# Reading a minibinder's interface with 6-pyruvoyltetrahydropterin/6-carboxytetrahydropterin synthase

Our starting design is a helical minibinder of 90 residues, and its target is 6-pyruvoyltetrahydropterin/6-carboxytetrahydropterin synthase.

Target sequence: MTDHSYELTVRRSFIAQHFLTVPDPGAEGDPHSHQYTVEVRFGGSELGEYGYLVDIDAVEAILDDLEGRYRDQLLNELPEFDGQNPSVERFARLFGDRVEQALTDPTPDHLQIRMWEDEVSWASHSRSLGT

Starting design: RRRRSSYLSREFFLRRRGSRVSPEELEEYVDDDFLDELEEAGEKGDKERRRELYDRAIEKYRERGGDNFELYNAIMSYIIYYYRVVKALR

Here is the predicted structure of the unmutated complex.
Amino acid sequence: MTDHSYELTVRRSFIAQHFLTVPDPGAEGDPHSHQYTVEVRFGGSELGEYGYLVDIDAVEAILDDLEGRYRDQLLNELPEFDGQNPSVERFARLFGDRVEQALTDPTPDHLQIRMWEDEVSWASHSRSLGT
Amino acid sequence: RRRRSSYLSREFFLRRRGSRVSPEELEEYVDDDFLDELEEAGEKGDKERRRELYDRAIEKYRERGGDNFELYNAIMSYIIYYYRVVKALR
């Protein structure tokens, strides 16, 4: 269910803060802000009844909610990070978890989150959507 | 006359970070009265009060345009840094 020929991407940007919780983190152990950009990419091999891969209005509403959750927050204190280092890799997965939980449209069969923490660095997480 | 450890001063924090924000700019958002409230929150481990102070600074920043990432970073990072240091020492 990972073979897809249609894709739709939506982007959001927001600022949040974190500090690293690794041993001997240096300056990264001090709180600091990032301008995150999240790229939410849906994939699928088929389109719905009206030719859409996904209801984009529903996607925008999900992303409005998630932006509201993360914007201006200290990520380390949010429960989904569970006291763990809020790496961009982990953030990408957790963001995708919440997109998947909120999505009711059955048409897309793939979700990729790409999370940028600056202009050059990103991490991504991909998953199959189903059933 | 404020009785603050040197490592909690605006100047020390900004220099430690290599920030381009001046101590005077930061003081417009996080002045000594603000720091007095923040210190009490840190001493008590009062995350809710810290969040209220954090939101107050965010609101002020956005009322003045809200378009300077370096300033945003300095303000919010200093608030969290100050709180954490005070909490760890008490």

The binder's fifth helix lies across the target's strands and neighboring loops. Along this helix, Phe69, Tyr72, Asn73, Met76, Ser77, Ile80 and Arg84 meet a surface that includes the target's Ile15, Gln17, Phe19, Pro31 and Ser33. The fourth helix presents arginines to the target's Asp72 and Glu77, while the first helix reaches target Asp30 and Pro31.

Every structure and outcome here comes from prediction, and none from a binding experiment. All edits are to the binder. Each mutant is built on the best design so far, called the reference, and compared with it.

## 1. Arg51 to Phe and Phe69 to Leu

Arg51, in the fourth helix, hydrogen bonds to the target's Gln73 and Asp72 backbone. Phe69 rests against target Ile15, Ser33, His34 and Gln35.

Predicted affinity falls sharply, and the mutant has no reliable placement on the target. Removing a hydrogen bond donor or giving up a broad aromatic face could each be responsible.

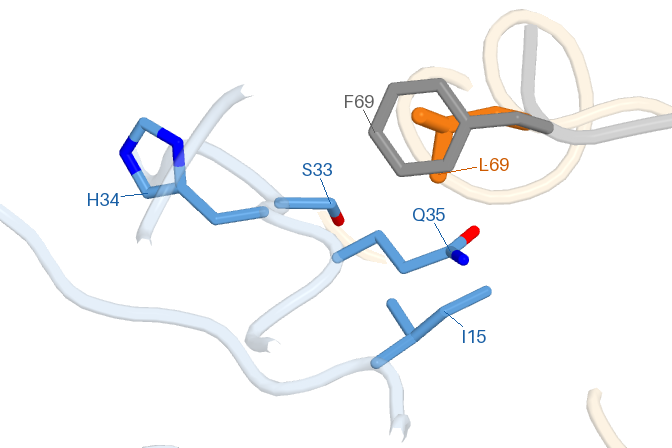
Phe69 to Leu beside target Ile15, Ser33, His34 and Gln35, with the old side chain gray, the new one orange and target residues blue. Throughout, dashed lines are the polar contacts of just the one model drawn; the text counts only contacts that most of the models share.

## 2. Ile58 to Phe and Met76 to Tyr

Ile58, in the fourth helix, leans on the target's Asp72, and Met76 lies against target Gln17.

This mutant is predicted to bind far worse, with no dependable arrangement of the two chains. Both edits introduce rigid rings, so crowding at either site is plausible.

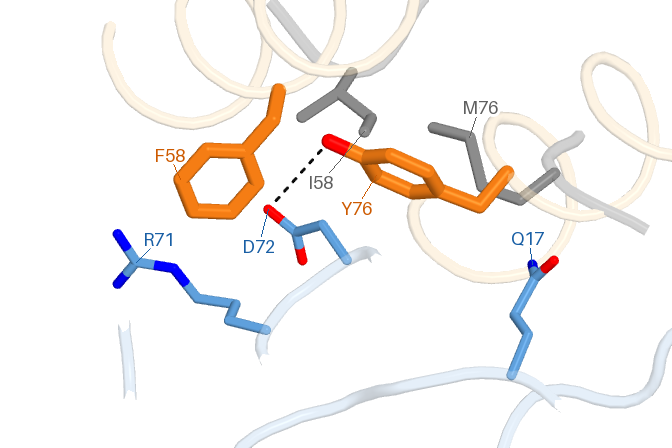
Met76 to Tyr and Ile58 to Phe, with target Gln17, Arg71 and Asp72.

## 3. Arg16 to Gln and Tyr72 to Ala

Arg16, in the first helix, forms a salt bridge with the target's Asp30. Tyr72 contacts target Ile15 and Ser33 and hydrogen bonds to target Asp72.

Predicted affinity decreases steeply, and the binder's position becomes uncertain. Glutamine lacks the charge for a salt bridge, while alanine offers neither ring nor hydroxyl. Either loss might account for it.

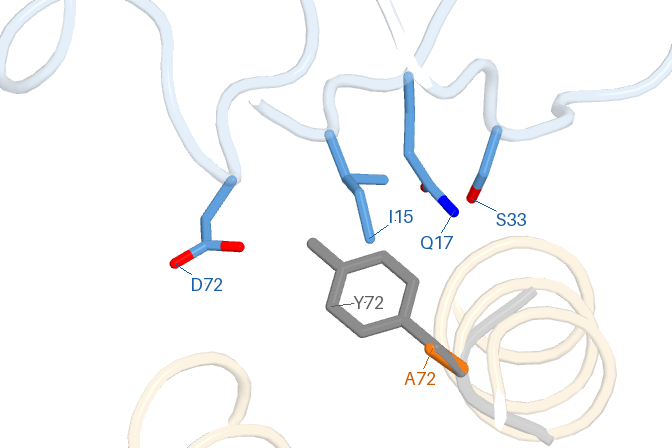
Tyr72 to Ala, laid onto the reference's pose, near target Ile15, Gln17, Ser33 and Asp72.

## 4. Ile58 to Lys and Ser77 to Tyr

Ile58 touches the target's Asp72. Ser77, in the fifth helix, hydrogen bonds to target Gln17 and the backbone of target Pro31.

The pair brings a large fall in predicted affinity and leaves no trustworthy complex. Lysine could in principle suit a nearby aspartate, but tyrosine may be too bulky for the space serine occupies. Their effects cannot be separated.

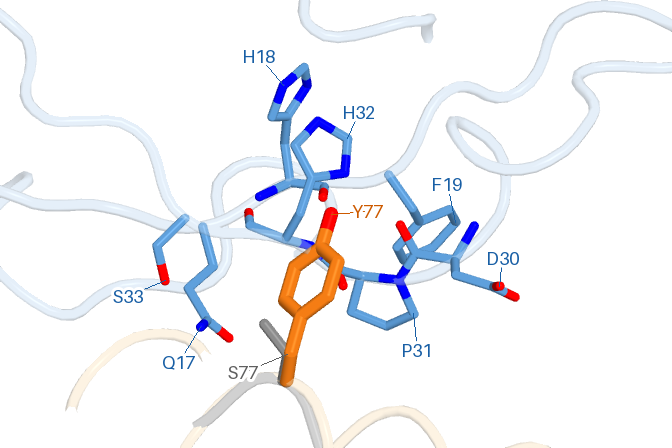
Ser77 to Tyr, laid onto the reference's pose, among target Gln17, Phe19, Pro31 and Ser33.

## 5. Glu39 to Tyr and Tyr54 to Lys

Glu39, in the third helix, makes no lasting contact with the target. Tyr54, in the fourth, sits against target Gln17.

Predicted affinity rises, and this mutant becomes the reference, carrying both edits forward. Lys54 hydrogen bonds to the target's Asp72 backbone, while Tyr39 stays off the interface. Binder Arg51 trades its bond to target Gln73 for a salt bridge with target Glu77. Binder Arg84 gains contact with target Pro31, and binder Ile58 eases away from target Asp72. A flexible, positive side chain probably suits this acidic region, although an indirect contribution from Tyr39 remains possible.

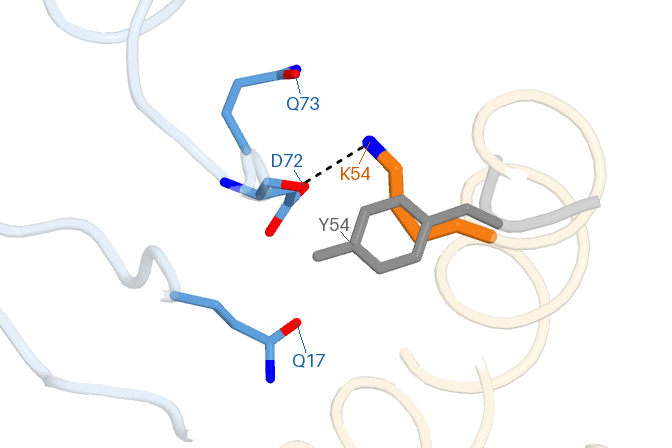
Tyr54 to Lys, with target Gln17, Asp72 and Gln73.

## 6. Arg17 to Leu and Tyr72 to Val

Arg17, in the first helix, hydrogen bonds to the backbone of target Pro31. Tyr72 spans the target's Ile15, Ser33 and Asp72.

The mutant is predicted to bind much worse, and its docking is unresolved. Neither new side chain can hydrogen bond, and valine has much less reach than tyrosine, so both are suspects.

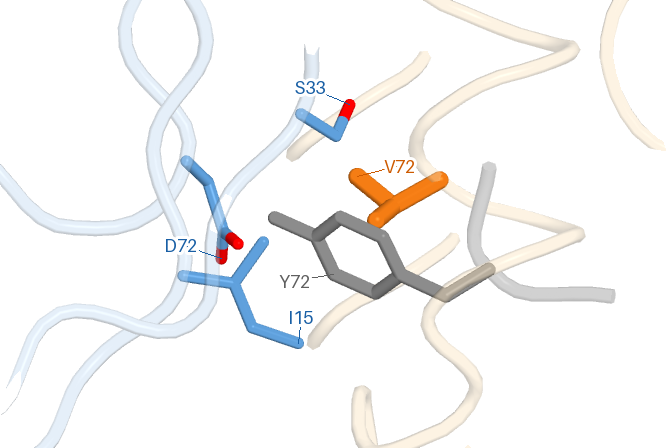
Tyr72 to Val near target Ile15, Ser33 and Asp72.

## 7. Phe69 to Ile

Phe69, early in the fifth helix, covers the target's Ile15, Ser33, His34 and Gln35.

With this edit alone, predicted affinity falls a long way. Ile69 reaches only target Ile15, and binder Arg84 loses its contact with target Pro31. Being hydrophobic is apparently not enough here: a branched side chain seems unable to cover the strand surface as the flat ring does.

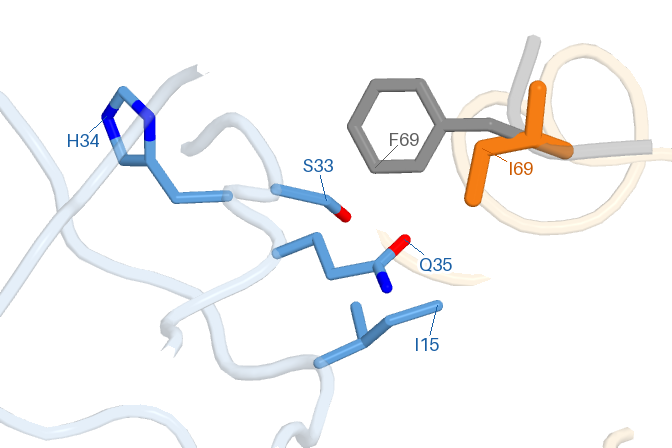
Phe69 to Ile against target Ile15, Ser33, His34 and Gln35.

## 8. Tyr72 to Asp

The binder's Tyr72 lies against target Ile15 and Ser33 and hydrogen bonds to the target's Asp72.

Predicted affinity decreases drastically, and no convincing complex emerges. Aspartate removes the ring and brings a negative charge toward an acidic target residue, so lost packing and repulsion probably work together.

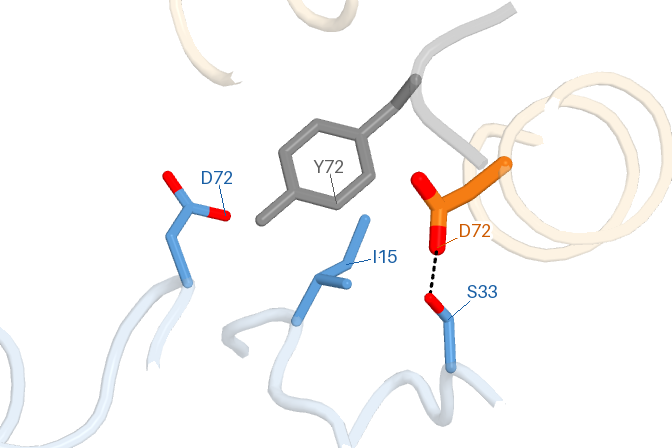
Tyr72 to Asp, with the target's Ile15, Ser33 and Asp72.

## 9. Ile80 to Ser

Farther along the fifth helix, Ile80 nestles among the target's Gln17, Pro31 and Leu74.

This mutant is predicted to bind worse. Ser80 hydrogen bonds to target Gln17 and still touches Pro31, but no longer reaches Leu74. The binder also loses the Arg51 salt bridge, the Lys54 hydrogen bond and Met76's contact with target Gln17. The new polar bond seems a poor exchange for a snug nonpolar fit.

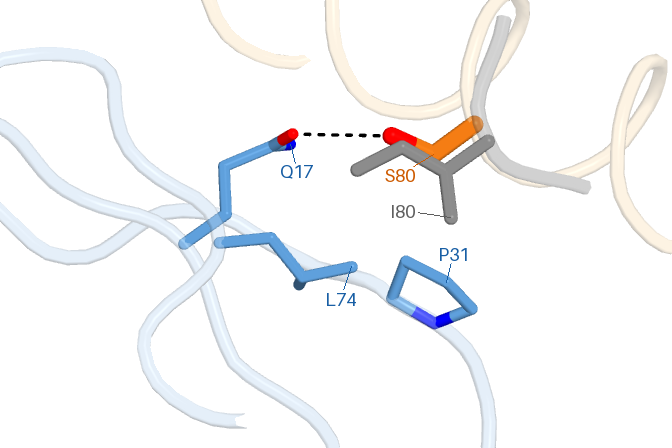
Ile80 to Ser among target Gln17, Pro31 and Leu74.

## 10. Arg50 to Leu

Arg50, in the fourth helix, forms a salt bridge with the target's Glu77.

Predicted affinity falls. Leu50 makes no steady contact, and binder Arg51 lets go of target Glu77 too. Elsewhere, binder Ile58 returns to target Asp72, Tyr72 replaces Ser77 in bonding to target Gln17, and Arg84 leaves target Pro31. Charge pairing with Glu77 likely helps secure this edge of the interface.

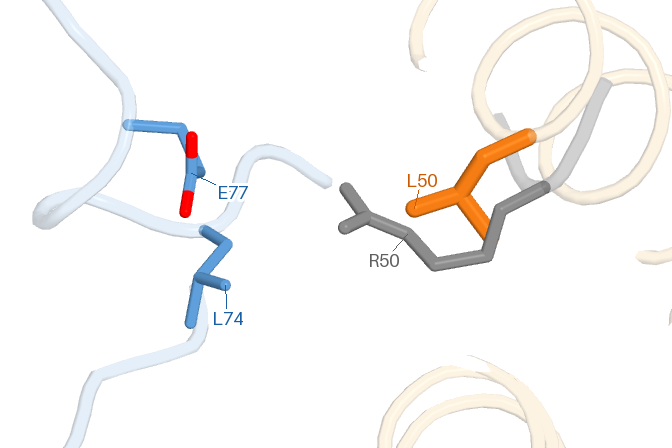
Arg50 to Leu near target Leu74 and Glu77.

## 11. Ile58 to Ser and Ser77 to Glu

In the reference, Ile58 only grazes the target's Asp72, while Ser77 bonds to target Gln17 and the Pro31 backbone.

Binding is predicted to be far worse, and the model cannot settle on a placement. Glutamate is longer than serine and ordinarily cannot donate a hydrogen bond to a backbone carbonyl. That makes it a plausible cause, though Ser58 may contribute.

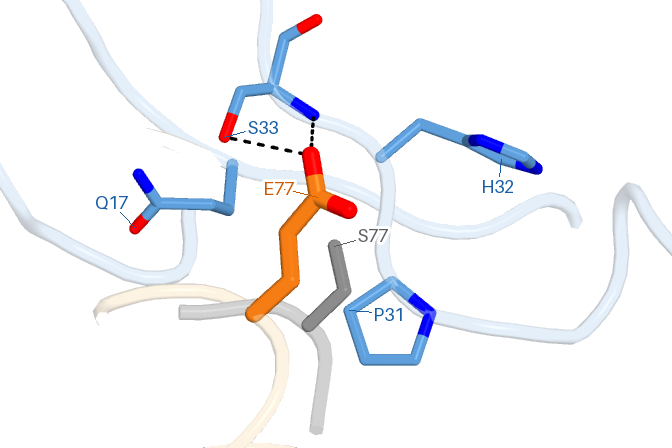
Ser77 to Glu beside target Gln17, Pro31, His32 and Ser33.

## 12. Phe69 to Ser and Arg84 to Val

Phe69 covers the strand patch around target Ile15. Toward the other end of the same helix, Arg84 lies along the target's Phe19 and Pro31.

Here predicted affinity decreases greatly, leaving the binding mode in doubt. Both replacements are much shorter, which probably strips contact from both ends of the helix.

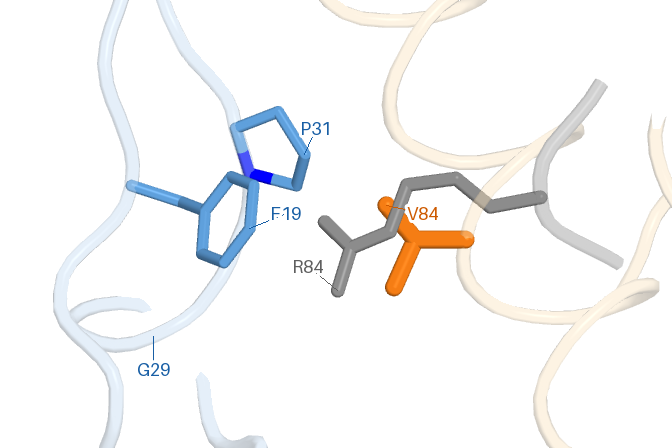
Arg84 to Val, with target Phe19, Gly29 and Pro31.

## 13. Lys54 to His and Tyr72 to Trp

Lys54 hydrogen bonds to the backbone of the target's Asp72. Binder Tyr72 bonds to the same residue and touches target Ile15 and Ser33.

The result is a steep fall in predicted affinity, without a credible docked structure. Histidine is shorter than lysine and mostly neutral, while tryptophan is wider than tyrosine and lacks its hydroxyl. Either could upset the fit around target Asp72.

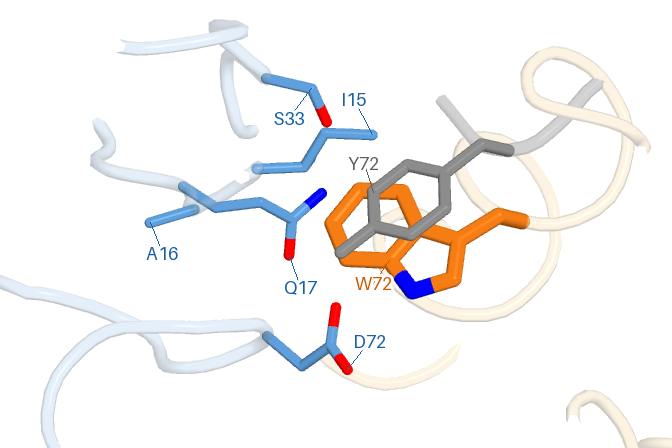
Tyr72 to Trp near target Ile15, Gln17, Ser33 and Asp72.

## 14. Phe69 to Tyr and Tyr72 to His

These neighboring rings share the target's Ile15 and Ser33. Phe69 also reaches target His34 and Gln35, and Tyr72 reaches target Asp72.

Predicted affinity falls heavily, and the chains find no clear fit. Both positions remain aromatic, which suggests that precise shape and polarity matter in at least one of them.

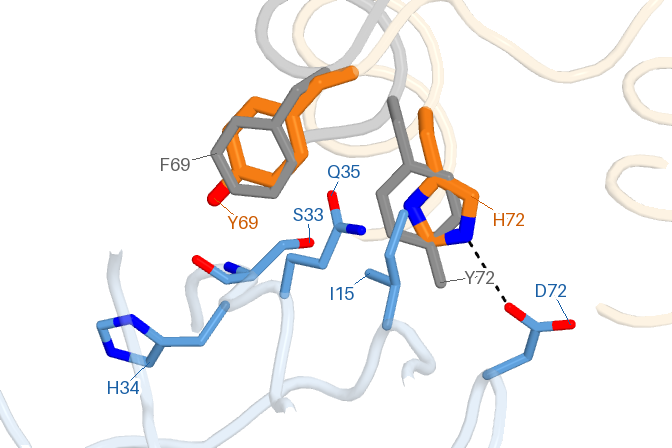
Phe69 to Tyr and Tyr72 to His, with target Ile15, Ser33, His34, Gln35 and Asp72.

## 15. Tyr72 to Phe and Arg84 to Gln

Tyr72 combines contact with target Ile15 and Ser33 with a hydrogen bond to target Asp72. Arg84 rests on target Phe19 and Pro31.

The mutant is predicted to bind far worse. Phe72 retains only target Ile15, and Gln84 merely brushes Phe19 and Pro31. Binder Ser77 loses its bond to target Gln17, though binder Ile58 regains target Asp72. The tyrosine hydroxyl may well matter, but the weakened contact at position 84 could share the blame.

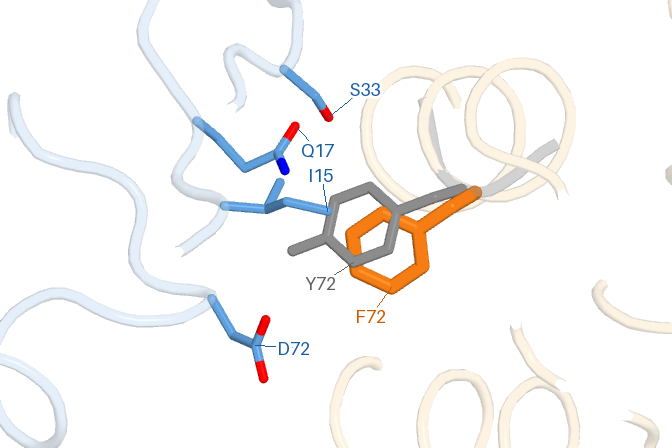
Tyr72 to Phe beside target Ile15, Gln17, Ser33 and Asp72.

## 16. Phe69 to Ala and Tyr81 to Leu

Phe69 sits on the target's Ile15, Ser33, His34 and Gln35. Tyr81, also in the fifth helix, has no consistent target contact.

A large decrease in predicted affinity follows, with the complex poorly defined. Losing the ring is the likelier cause, given the isoleucine result at position 69, although Leu81 might affect the binder's own fold.

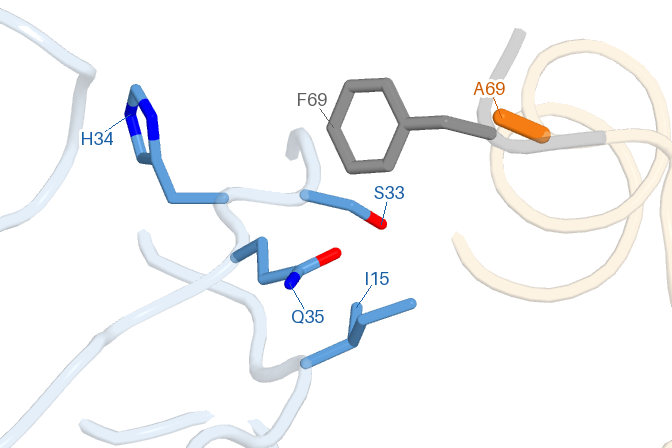
Phe69 to Ala over target Ile15, Ser33, His34 and Gln35.

## 17. Lys47 to Val and Asn73 to Asp

Lys47, in the fourth helix, lies against the target's Glu77. Asn73, in the fifth, touches target Ser33 and hydrogen bonds to its side chain and backbone.

Predicted affinity increases, and both edits pass into the new reference. Val47 scarcely reaches target Glu77, while Asp73 preserves asparagine's contacts. Binder Tyr72 settles against target Asp72 and bonds to target Gln17, as Ser77 releases Gln17 and Arg84 leaves target Pro31. Aspartate may accept hydrogen bonds from Ser33 more strongly, but the contacts do not clearly explain the gain or assign it to either edit.

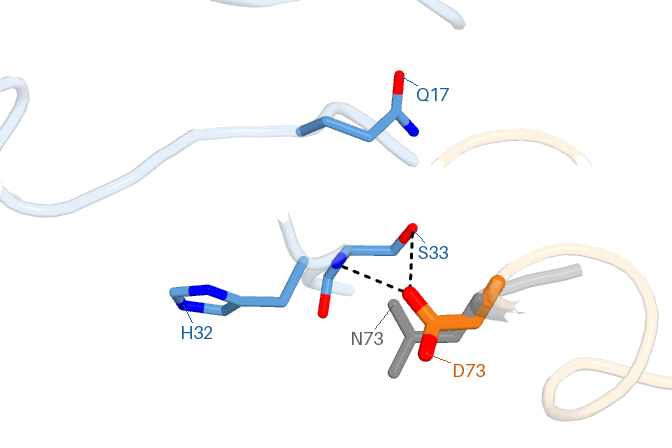
Asn73 to Asp, with target Gln17, His32 and Ser33.

## 18. Met76 to Ala

Met76, midway along the fifth helix, now touches both Gln17 and Asp72 of the target.

The mutant is predicted to bind better and takes over as the reference. Ala76 keeps the contact with target Gln17. Binder Lys54 gains a hydrogen bond to that glutamine, Ile58 meets target Asp72, and Phe69 gains contact with target His34. A small, helix-friendly residue probably lets its neighbors close in, consistent with the earlier fall when tyrosine occupied this position in a double mutant.

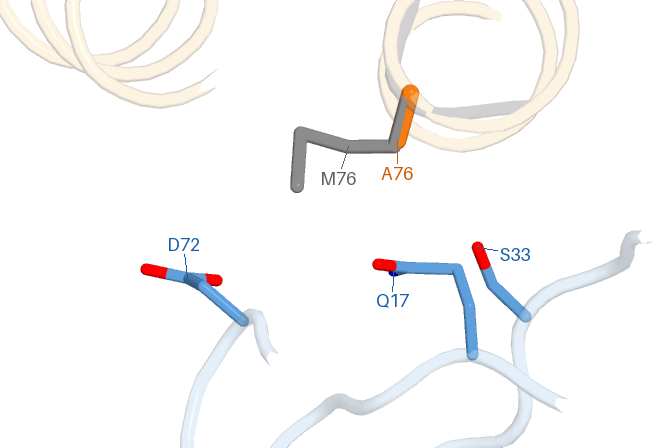
Met76 to Ala near target Gln17, Ser33 and Asp72.

## 19. Arg51 to His and Ile80 to Tyr

Arg51 forms a salt bridge with the target's Glu77, and Ile80 fits among target Gln17, Pro31 and Leu74.

Predicted affinity decreases, so the reference stands. His51 makes a hydrogen bond to Glu77 in place of the salt bridge, and Tyr80 touches the same residues as isoleucine did. However, binder Lys54 and Tyr72 lose their bonds to target Gln17, and Ile58 leaves target Asp72. Weaker charge pairing, a ring that props the interface open, or both could be responsible.

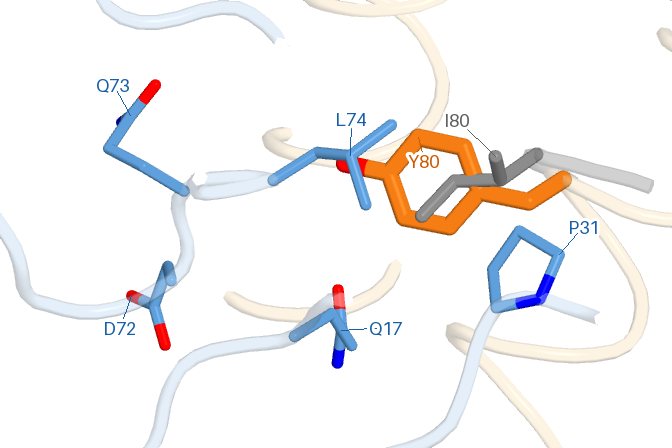
Ile80 to Tyr among target Gln17, Pro31, Asp72, Gln73 and Leu74.

## What this target wants from a binder

The best design is mutant 18, which carries Glu39 to Tyr, Lys47 to Val, Tyr54 to Lys, Asn73 to Asp and Met76 to Ala. It is predicted to bind far better than the starting design, with a confidently modelled interface.

Final design: RRRRSSYLSREFFLRRRGSRVSPEELEEYVDDDFLDELYEAGEKGDVERRRELKDRAIEKYRERGGDNFELYDAIASYIIYYYRVVKALR

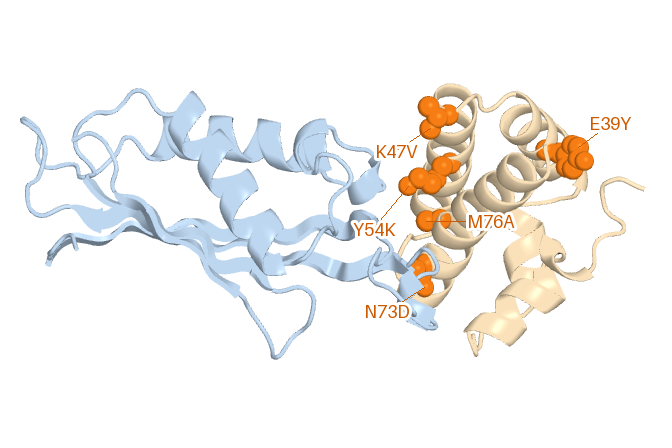
The final complex, with the target pale blue, the binder pale orange and side chains that differ from the start as orange spheres.

The predictions favor a fifth helix anchored by Phe69 and Tyr72 over the target's Ile15 and Ser33, with the tyrosine also bonding to target Gln17 and Asp72. Every mutant altering either ring has much lower predicted affinity, though most carry a second edit.

Along the same helix, they favor a hydrogen bond acceptor at 73 for target Ser33, a small residue at 76, and a medium-sized hydrophobic side chain at 80 for target Pro31 and Leu74. On evidence from paired edits only, they also favor keeping a small donor at 77 for the target's Pro31 backbone and a long side chain at 84 against target Phe19.

Around this core, the predictions favor positive side chains: Arg50 and Arg51 for target Glu77, Lys54 and Arg62 for target Asp72, and Arg16 for target Asp30. Of these, only Arg50 is tested alone. The changes they disfavor are replacing the anchoring rings, bringing negative charge toward target Asp72, removing the charge that pairs with target Glu77, making position 80 small and polar, and probably adding bulk at 76 or 77.